# Reshaping a nanobody against an Oscillospiraceae protein

The target is a predicted endonuclease from unclassified Oscillospiraceae: MTDKRRTGNIAEQAVVDAMTSKGFQLITRNYNVHNVGEIDIAMRKGDTVYIIEVKSRLSGNPYQSSCEAVLGSKRRKVINTTKYLLRHYGLEEYDVIFLAGCVTHNKSGLVQKIEIIPFE

The starting nanobody, numbered sequentially along its chain: QVQLQESGGGLVQAGGSLRLSCAASGRTFSLYAMGWFRQAPGKEREFVAAVNLNRGSTYYADSVKGRFTISRDNAKNTVFLQMNSLKPEDTAVYYCAGADVGLGWGLTGFYDYWGKGTQVTVSS

This is the structural model for those sequences.
Amino acid sequence: MTDKRRTGNIAEQAVVDAMTSKGFQLITRNYNVHNVGEIDIAMRKGDTVYIIEVKSRLSGNPYQSSCEAVLGSKRRKVINTTKYLLRHYGLEEYDVIFLAGCVTHNKSGLVQKIEIIPFE
Amino acid sequence: QVQLQESGGGLVQAGGSLRLSCAASGRTFSLYAMGWFRQAPGKEREFVAAVNLNRGSTYYADSVKGRFTISRDNAKNTVFLQMNSLKPEDTAVYYCAGADVGLGWGLTGFYDYWGKGTQVTVSS
Repeated sequence: MTDKRRTGNIAEQAVVDAMTSKGFQLITRNYNVHNVGEIDIAMRKGDTVYIIEVKSRLSGNPYQSSCEAVLGSKRRKVINTTKYLLRHYGLEEYDVIFLAGCVTHNKSGLVQKIEIIPFE
Repeated sequence: QVQLQESGGGLVQAGGSLRLSCAASGRTFSLYAMGWFRQAPGKEREFVAAVNLNRGSTYYADSVKGRFTISRDNAKNTVFLQMNSLKPEDTAVYYCAGADVGLGWGLTGFYDYWGKGTQVTVSS
């Protein structure tokens, strides 16, 4: 039985690795503001900050929610926490793009697919 | 701390043009982004265009790309929306919006300051 915490950490690392290989730089992971919210991953490339919320999905499960629908329910907290993050790192003048990192894994926890899609 | 005031709305025939202005006053040095949203009766407020005030990058909704242009006056805290080739579907109240941090272009919750809106009506 896969530990949810270990599976979540693996999924987040897989997204960081995939984006790093494409020239993105990590700003922080699991950025938390008490009573506001949490950001899974913040990356930058040039003068753009990318805020990425990670969701793990099990391969072949027809009943699981879509990545976009679940991440949409967290939208307000993510936006508010992002404002704190930008001030904390002195990035207030940069463009911000919100993404979902949808990681599909099998029952053994092996990552099979990573999709980076717009966060609406 | 920041007040936004829209102007330039009105009635225009389809195919026509309008130019909207948004003047920012107050603590305008804290603004990093400005944009335009619109709301038709019975619909949710939707993104139109935005500009990063420091970097100059611009973003547009797909429905207005190639027809609308956002710009700013470097000497003043004013943002413009040039609307060409107007369609009846563009009929809405247009709102100016401003943010104290970066540009979260399409997300209404990212913007902290809002104008009262200006009506644009496009007749067929």

All structures and outcomes here are computed predictions, untested by experiment.

## CDR2 and CDR3 around target D95

The first step combines S57->G in the binder's CDR2 with G109->L in CDR3. The variant is inferior by the score, so the starting design remains the parent sequence. Binder S57 had hydrogen-bonded to target D95, while G109 grazed I79 and K83 on a target helix. The variant has no reliable placement, and either the lost hydroxyl or the added bulk could be responsible.

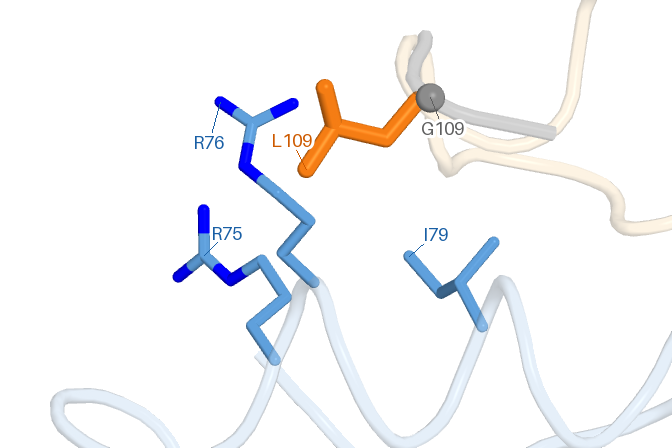
G109->L is shown with the old side chain gray, the new one orange, and target R75, R76 and I79 blue. These views use one predicted model apiece and draw its polar contacts as dashes; the discussion ignores those that don't recur across predictions.

With G104->P in CDR3, the modelled interface deteriorates and the change is dropped. The glycine lightly touched target strand residues V96 and F98, whereas the proline variant cannot be placed with confidence. Proline restricts the backbone and lacks an amide hydrogen, which may suit a loop lying against a strand poorly.

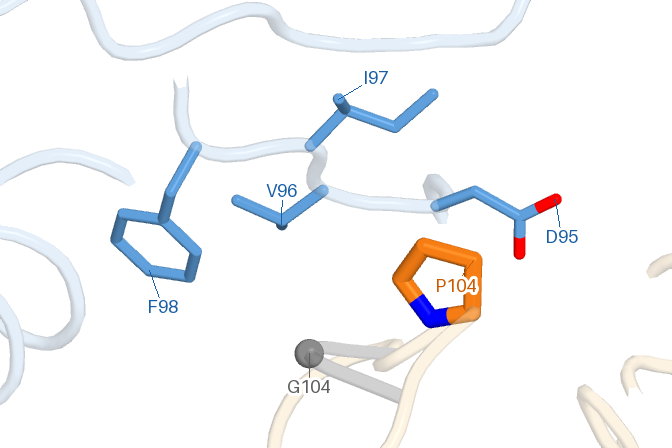
G104->P is overlaid on the earlier pose beside target D95, V96, I97 and F98.

R55->I in CDR2 is inferior by the score and is set aside. The arginine formed a salt bridge with target D47 and lay against E93 and Y94. Isoleucine offers this acidic patch no charge, a likely reason that no dependable complex emerges.

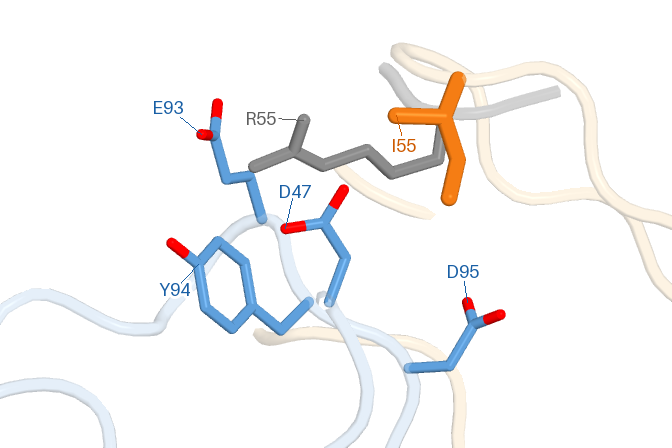
R55->I is overlaid on the earlier pose near target D47, E93, Y94 and D95.

L103->M in CDR3 leaves the score about level, so leucine stays. Both residues rest against target D95 and form backbone-to-backbone hydrogen bonds with Y94 and V96. Binder W105 gains a contact with target I97, without evident benefit.

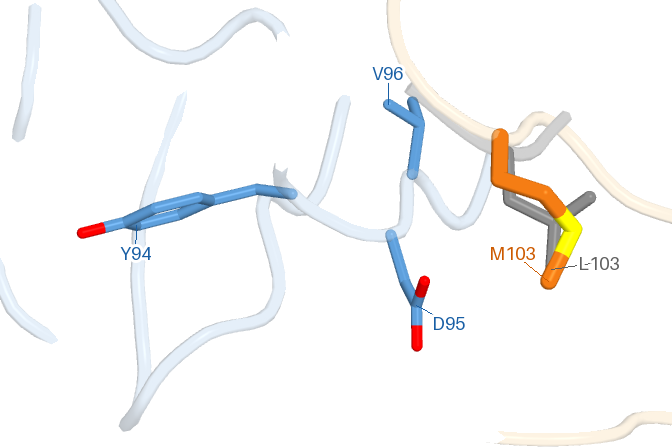
L103->M appears with target Y94, D95 and V96.

After N54->K in CDR2, the modelled interface improves, and this variant becomes the parent sequence. Old and new side chains both lie against target E93, so the contacts alone do not explain the gain. A positive charge may complement the acidic surroundings even without a salt bridge.

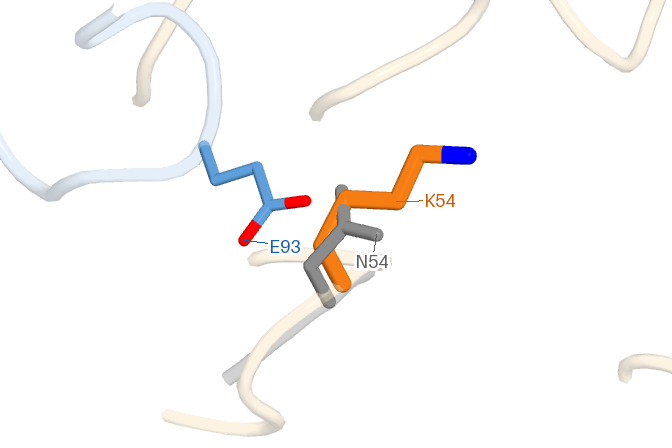
N54->K is drawn beside target E93.

## The target's helix and acidic patch

The next step, G109->D in CDR3, is roughly tied by the score and is not kept. Where glycine brushed target I79 and K83, aspartate makes a salt bridge with R75, and binder V101 picks up contact with target E92. The cost of stripping water from the charges may cancel their attraction.

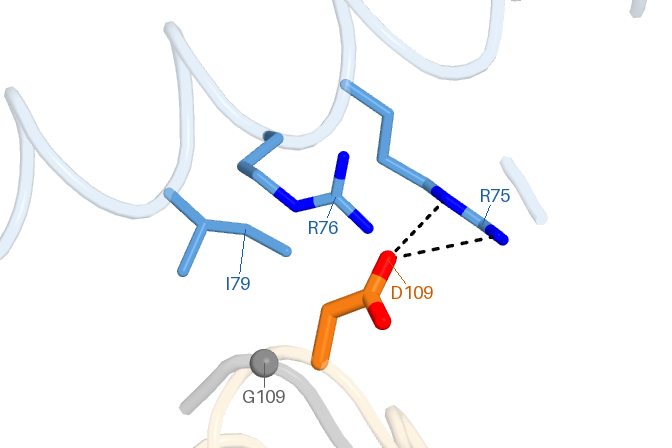
G109->D is shown with target R75, R76 and I79.

With R55->S in CDR2, the modelled interface deteriorates sharply. In the parent sequence, which is retained, arginine forms salt bridges with target D47 and E93 and a hydrogen bond with Y94. Short, neutral serine probably cannot replace these, and the binder's position becomes uncertain.

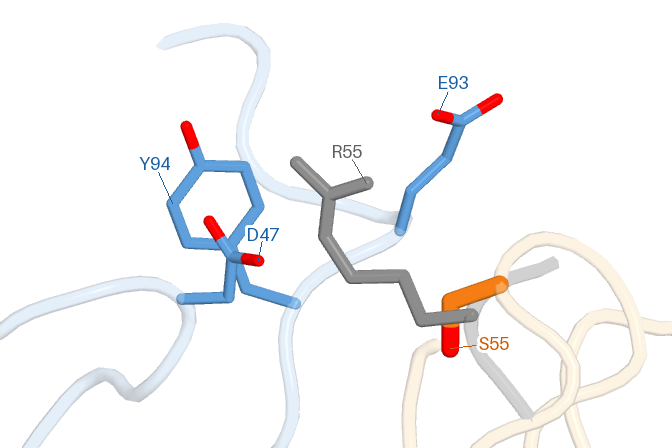
R55->S appears near target D47, E93 and Y94.

Pairing R55->E in CDR2 with D112->F in CDR3 is far inferior by the score, and neither is kept. The first puts a negative charge where arginine paired with target D47 and E93, and the second removes the acid that paired with target K83. No trustworthy arrangement results, and the two effects cannot be separated.

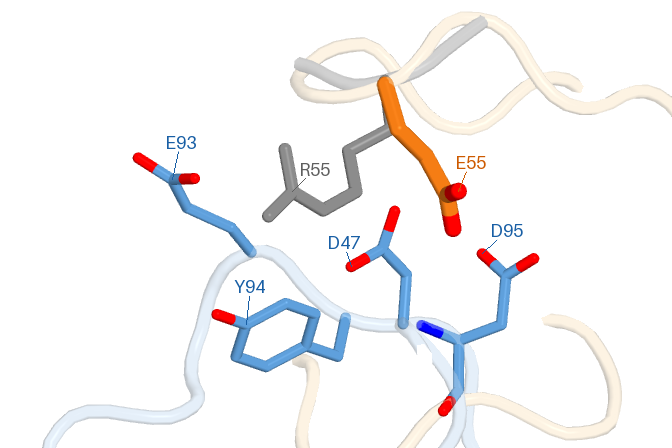
R55->E is overlaid on the earlier pose beside target D47, E93, Y94 and D95.

## CDR3 near target F98

L107->A in CDR3 is inferior by the score, so leucine remains. It spans target I79 on the helix and F98 on the strand, while alanine reaches only I79. This hydrophobic surface seems to need the larger side chain to cover it.

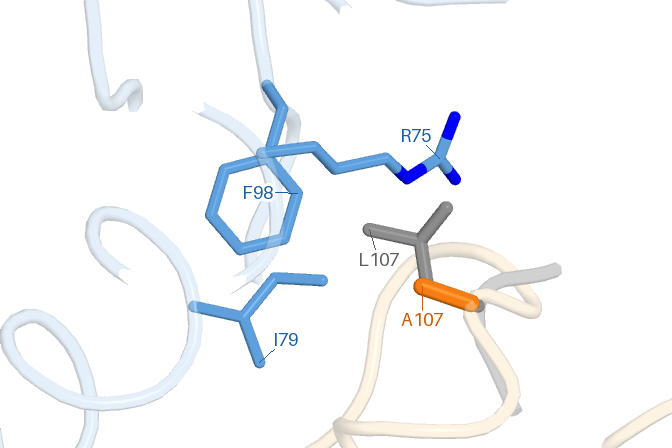
L107->A is drawn with target R75, I79 and F98.

The modelled interface improves with G104->S in CDR3, which joins K54 in the parent sequence. Glycine only skimmed target V96, but serine hydrogen-bonds to the V96 backbone and fits against V96 and F98. Binder V101 also trades contact with target K83 for E92. Unlike proline, serine can donate hydrogen bonds and leaves the backbone fairly free, which may explain their opposite outcomes.

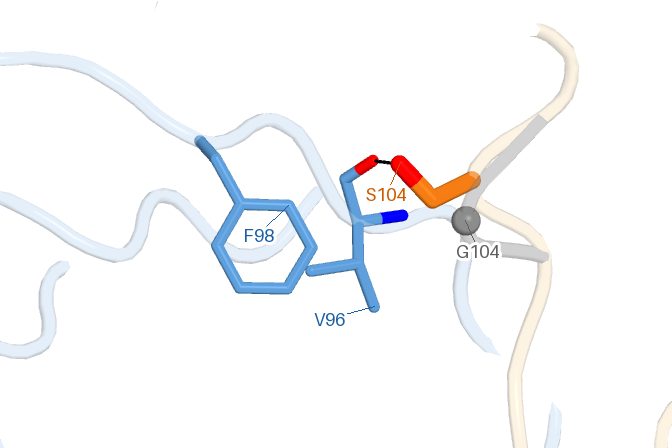
G104->S is shown beside target V96 and F98.

## Target D47 and the strand edge

The step combining R55->K in CDR2 and W105->F in CDR3 is far inferior by the score and is discarded. Arginine had bridged target D47 and E93, and tryptophan had covered target I97; the variant finds no convincing position. Lysine keeps the charge and phenylalanine the aromatic character, so shape or reach may matter at either site.

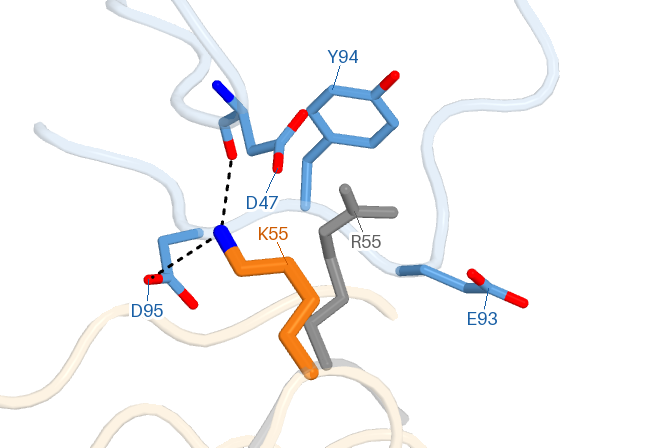
R55->K appears with target D47, E93, Y94 and D95.

With L103->K in CDR3, the modelled interface deteriorates greatly, and leucine is retained. It lay against target D95 with its backbone bonded to Y94 and V96, whereas the lysine variant has no reliable placement. Since methionine was tolerated, this site probably prefers a nonpolar side chain despite the nearby acid.

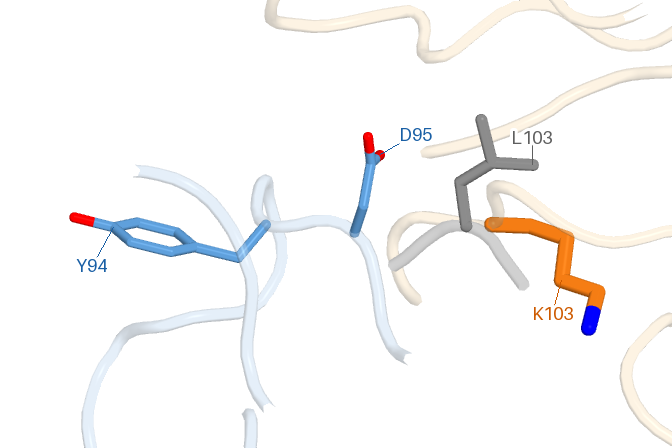
L103->K is drawn next to target Y94 and D95.

R55->N in CDR2 is far inferior by the score, leaving the parent sequence unchanged. Asparagine can form hydrogen bonds but cannot reproduce arginine's salt bridges to target D47 and E93, which may be why the predicted complex is doubtful.

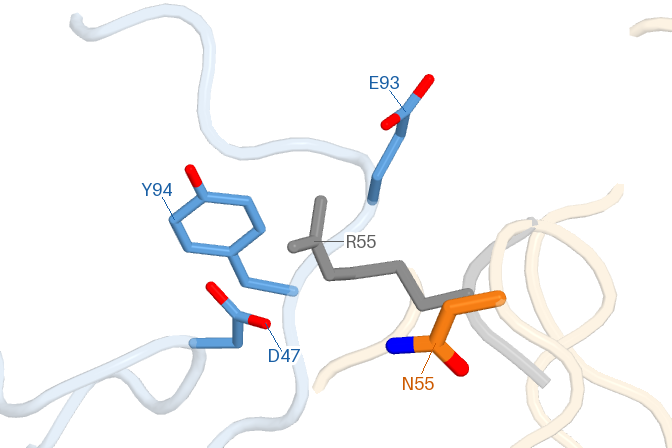
R55->N is overlaid on the earlier pose near target D47, E93 and Y94.

## Around the target's E92 loop

When Y32->N in CDR1 accompanies S57->H in CDR2, the result is superior by the score, and both enter the parent sequence. Tyrosine leaned on target E92 and E93; asparagine keeps the E93 contact and hydrogen-bonds to the E92 backbone. Histidine preserves serine's hydrogen bond to target D95 and adds packing against D47 and D95. Binder R55 loses its packing against target E93 but keeps the salt bridge. Either change, or both, could supply the gain.

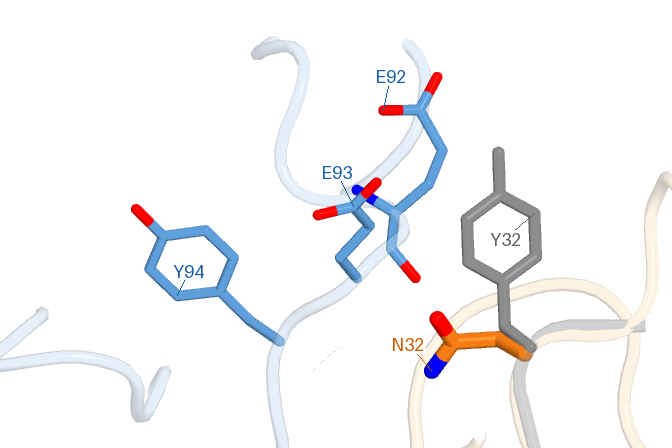
Y32->N is shown with target E92, E93 and Y94.

Following V101->L in CDR3, the modelled interface deteriorates steeply, so valine stays. Leucine keeps valine's contacts with target L86, R87 and E92 and also reaches K83. However, hydrogen bonds disappear between binder S104 and target V96, and between the binder's F110 backbone and target K83. The larger side chain may push the rest of the loop out of position.

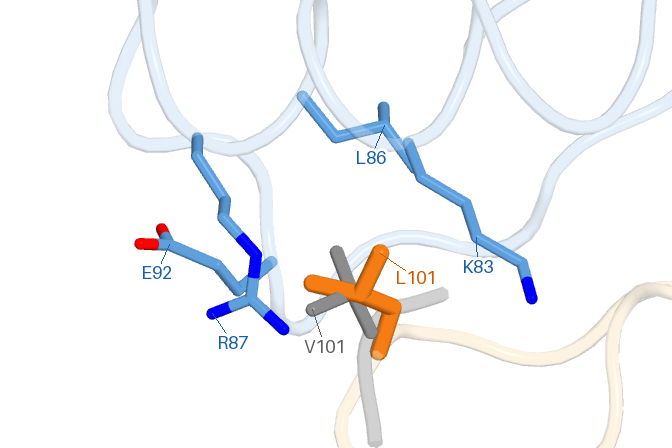
V101->L appears among target K83, L86, R87 and E92.

Together, G102->S and L103->M in CDR3 are far inferior by the score and are rejected. The original residues bonded backbone to backbone with the target, G102 with E92 and L103 with Y94 and V96, but the variant cannot be positioned reliably. Because methionine alone was neutral in an earlier parent sequence, suspicion falls on the serine, which may lack the room or backbone freedom that glycine has.

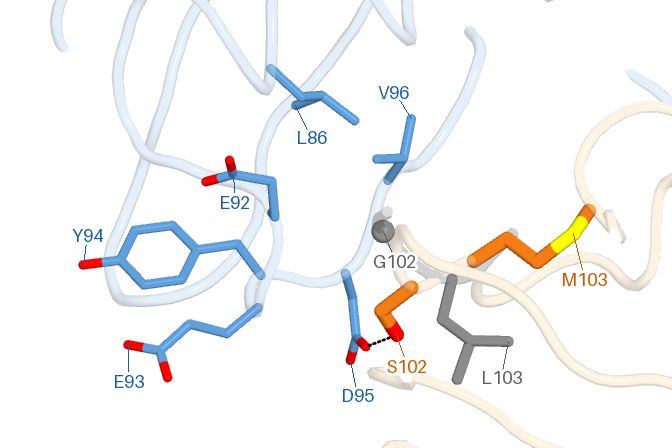
G102->S and L103->M are drawn with target L86, E92, E93, Y94, D95 and V96.

## The whole interface

The best design carries Y32->N, N54->K, S57->H and G104->S. It is far superior to the start by the score, and its interface is predicted with moderate confidence.

Its sequence is: QVQLQESGGGLVQAGGSLRLSCAASGRTFSLNAMGWFRQAPGKEREFVAAVNLKRGHTYYADSVKGRFTISRDNAKNTVFLQMNSLKPEDTAVYYCAGADVGLSWGLTGFYDYWGKGTQVTVSS

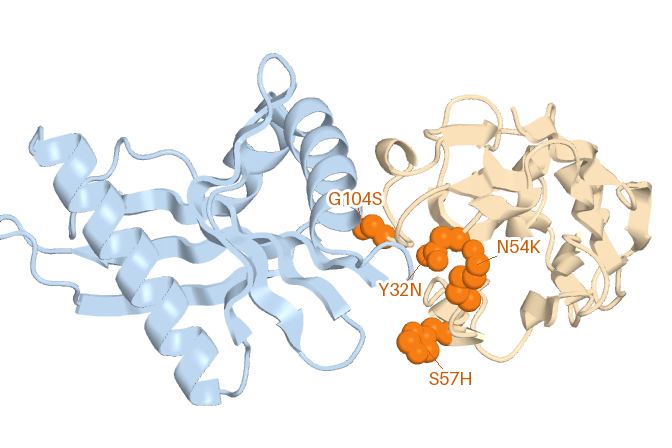
The final complex shows the target in pale blue and the binder in pale orange, with changed side chains as orange spheres.

The predictions favor a binder whose CDR3 backbone pairs with target E92, Y94 and V96. That stretch does best with compact valine at 101, glycine at 102, nonpolar leucine or methionine at 103, and a small hydrogen-bonding serine at 104. Further along, binder L107 and F110 cover target I79 and F98, binder W105 meets target I97, and binder D112 pairs with target K83.

Facing the target's acidic D47, E93 and D95, the favored binder has arginine at 55, lysine at 54, and hydrogen-bonding side chains at 52, 57 and 59. Its N32 and H57 are supported only as a pair, while the case for N52, Y59 and F110 rests on contacts alone.

For predicted binding, the main things to avoid are replacing binder R55, enlarging V101 to leucine, putting lysine at 103 or proline at 104, and trimming L107 to alanine.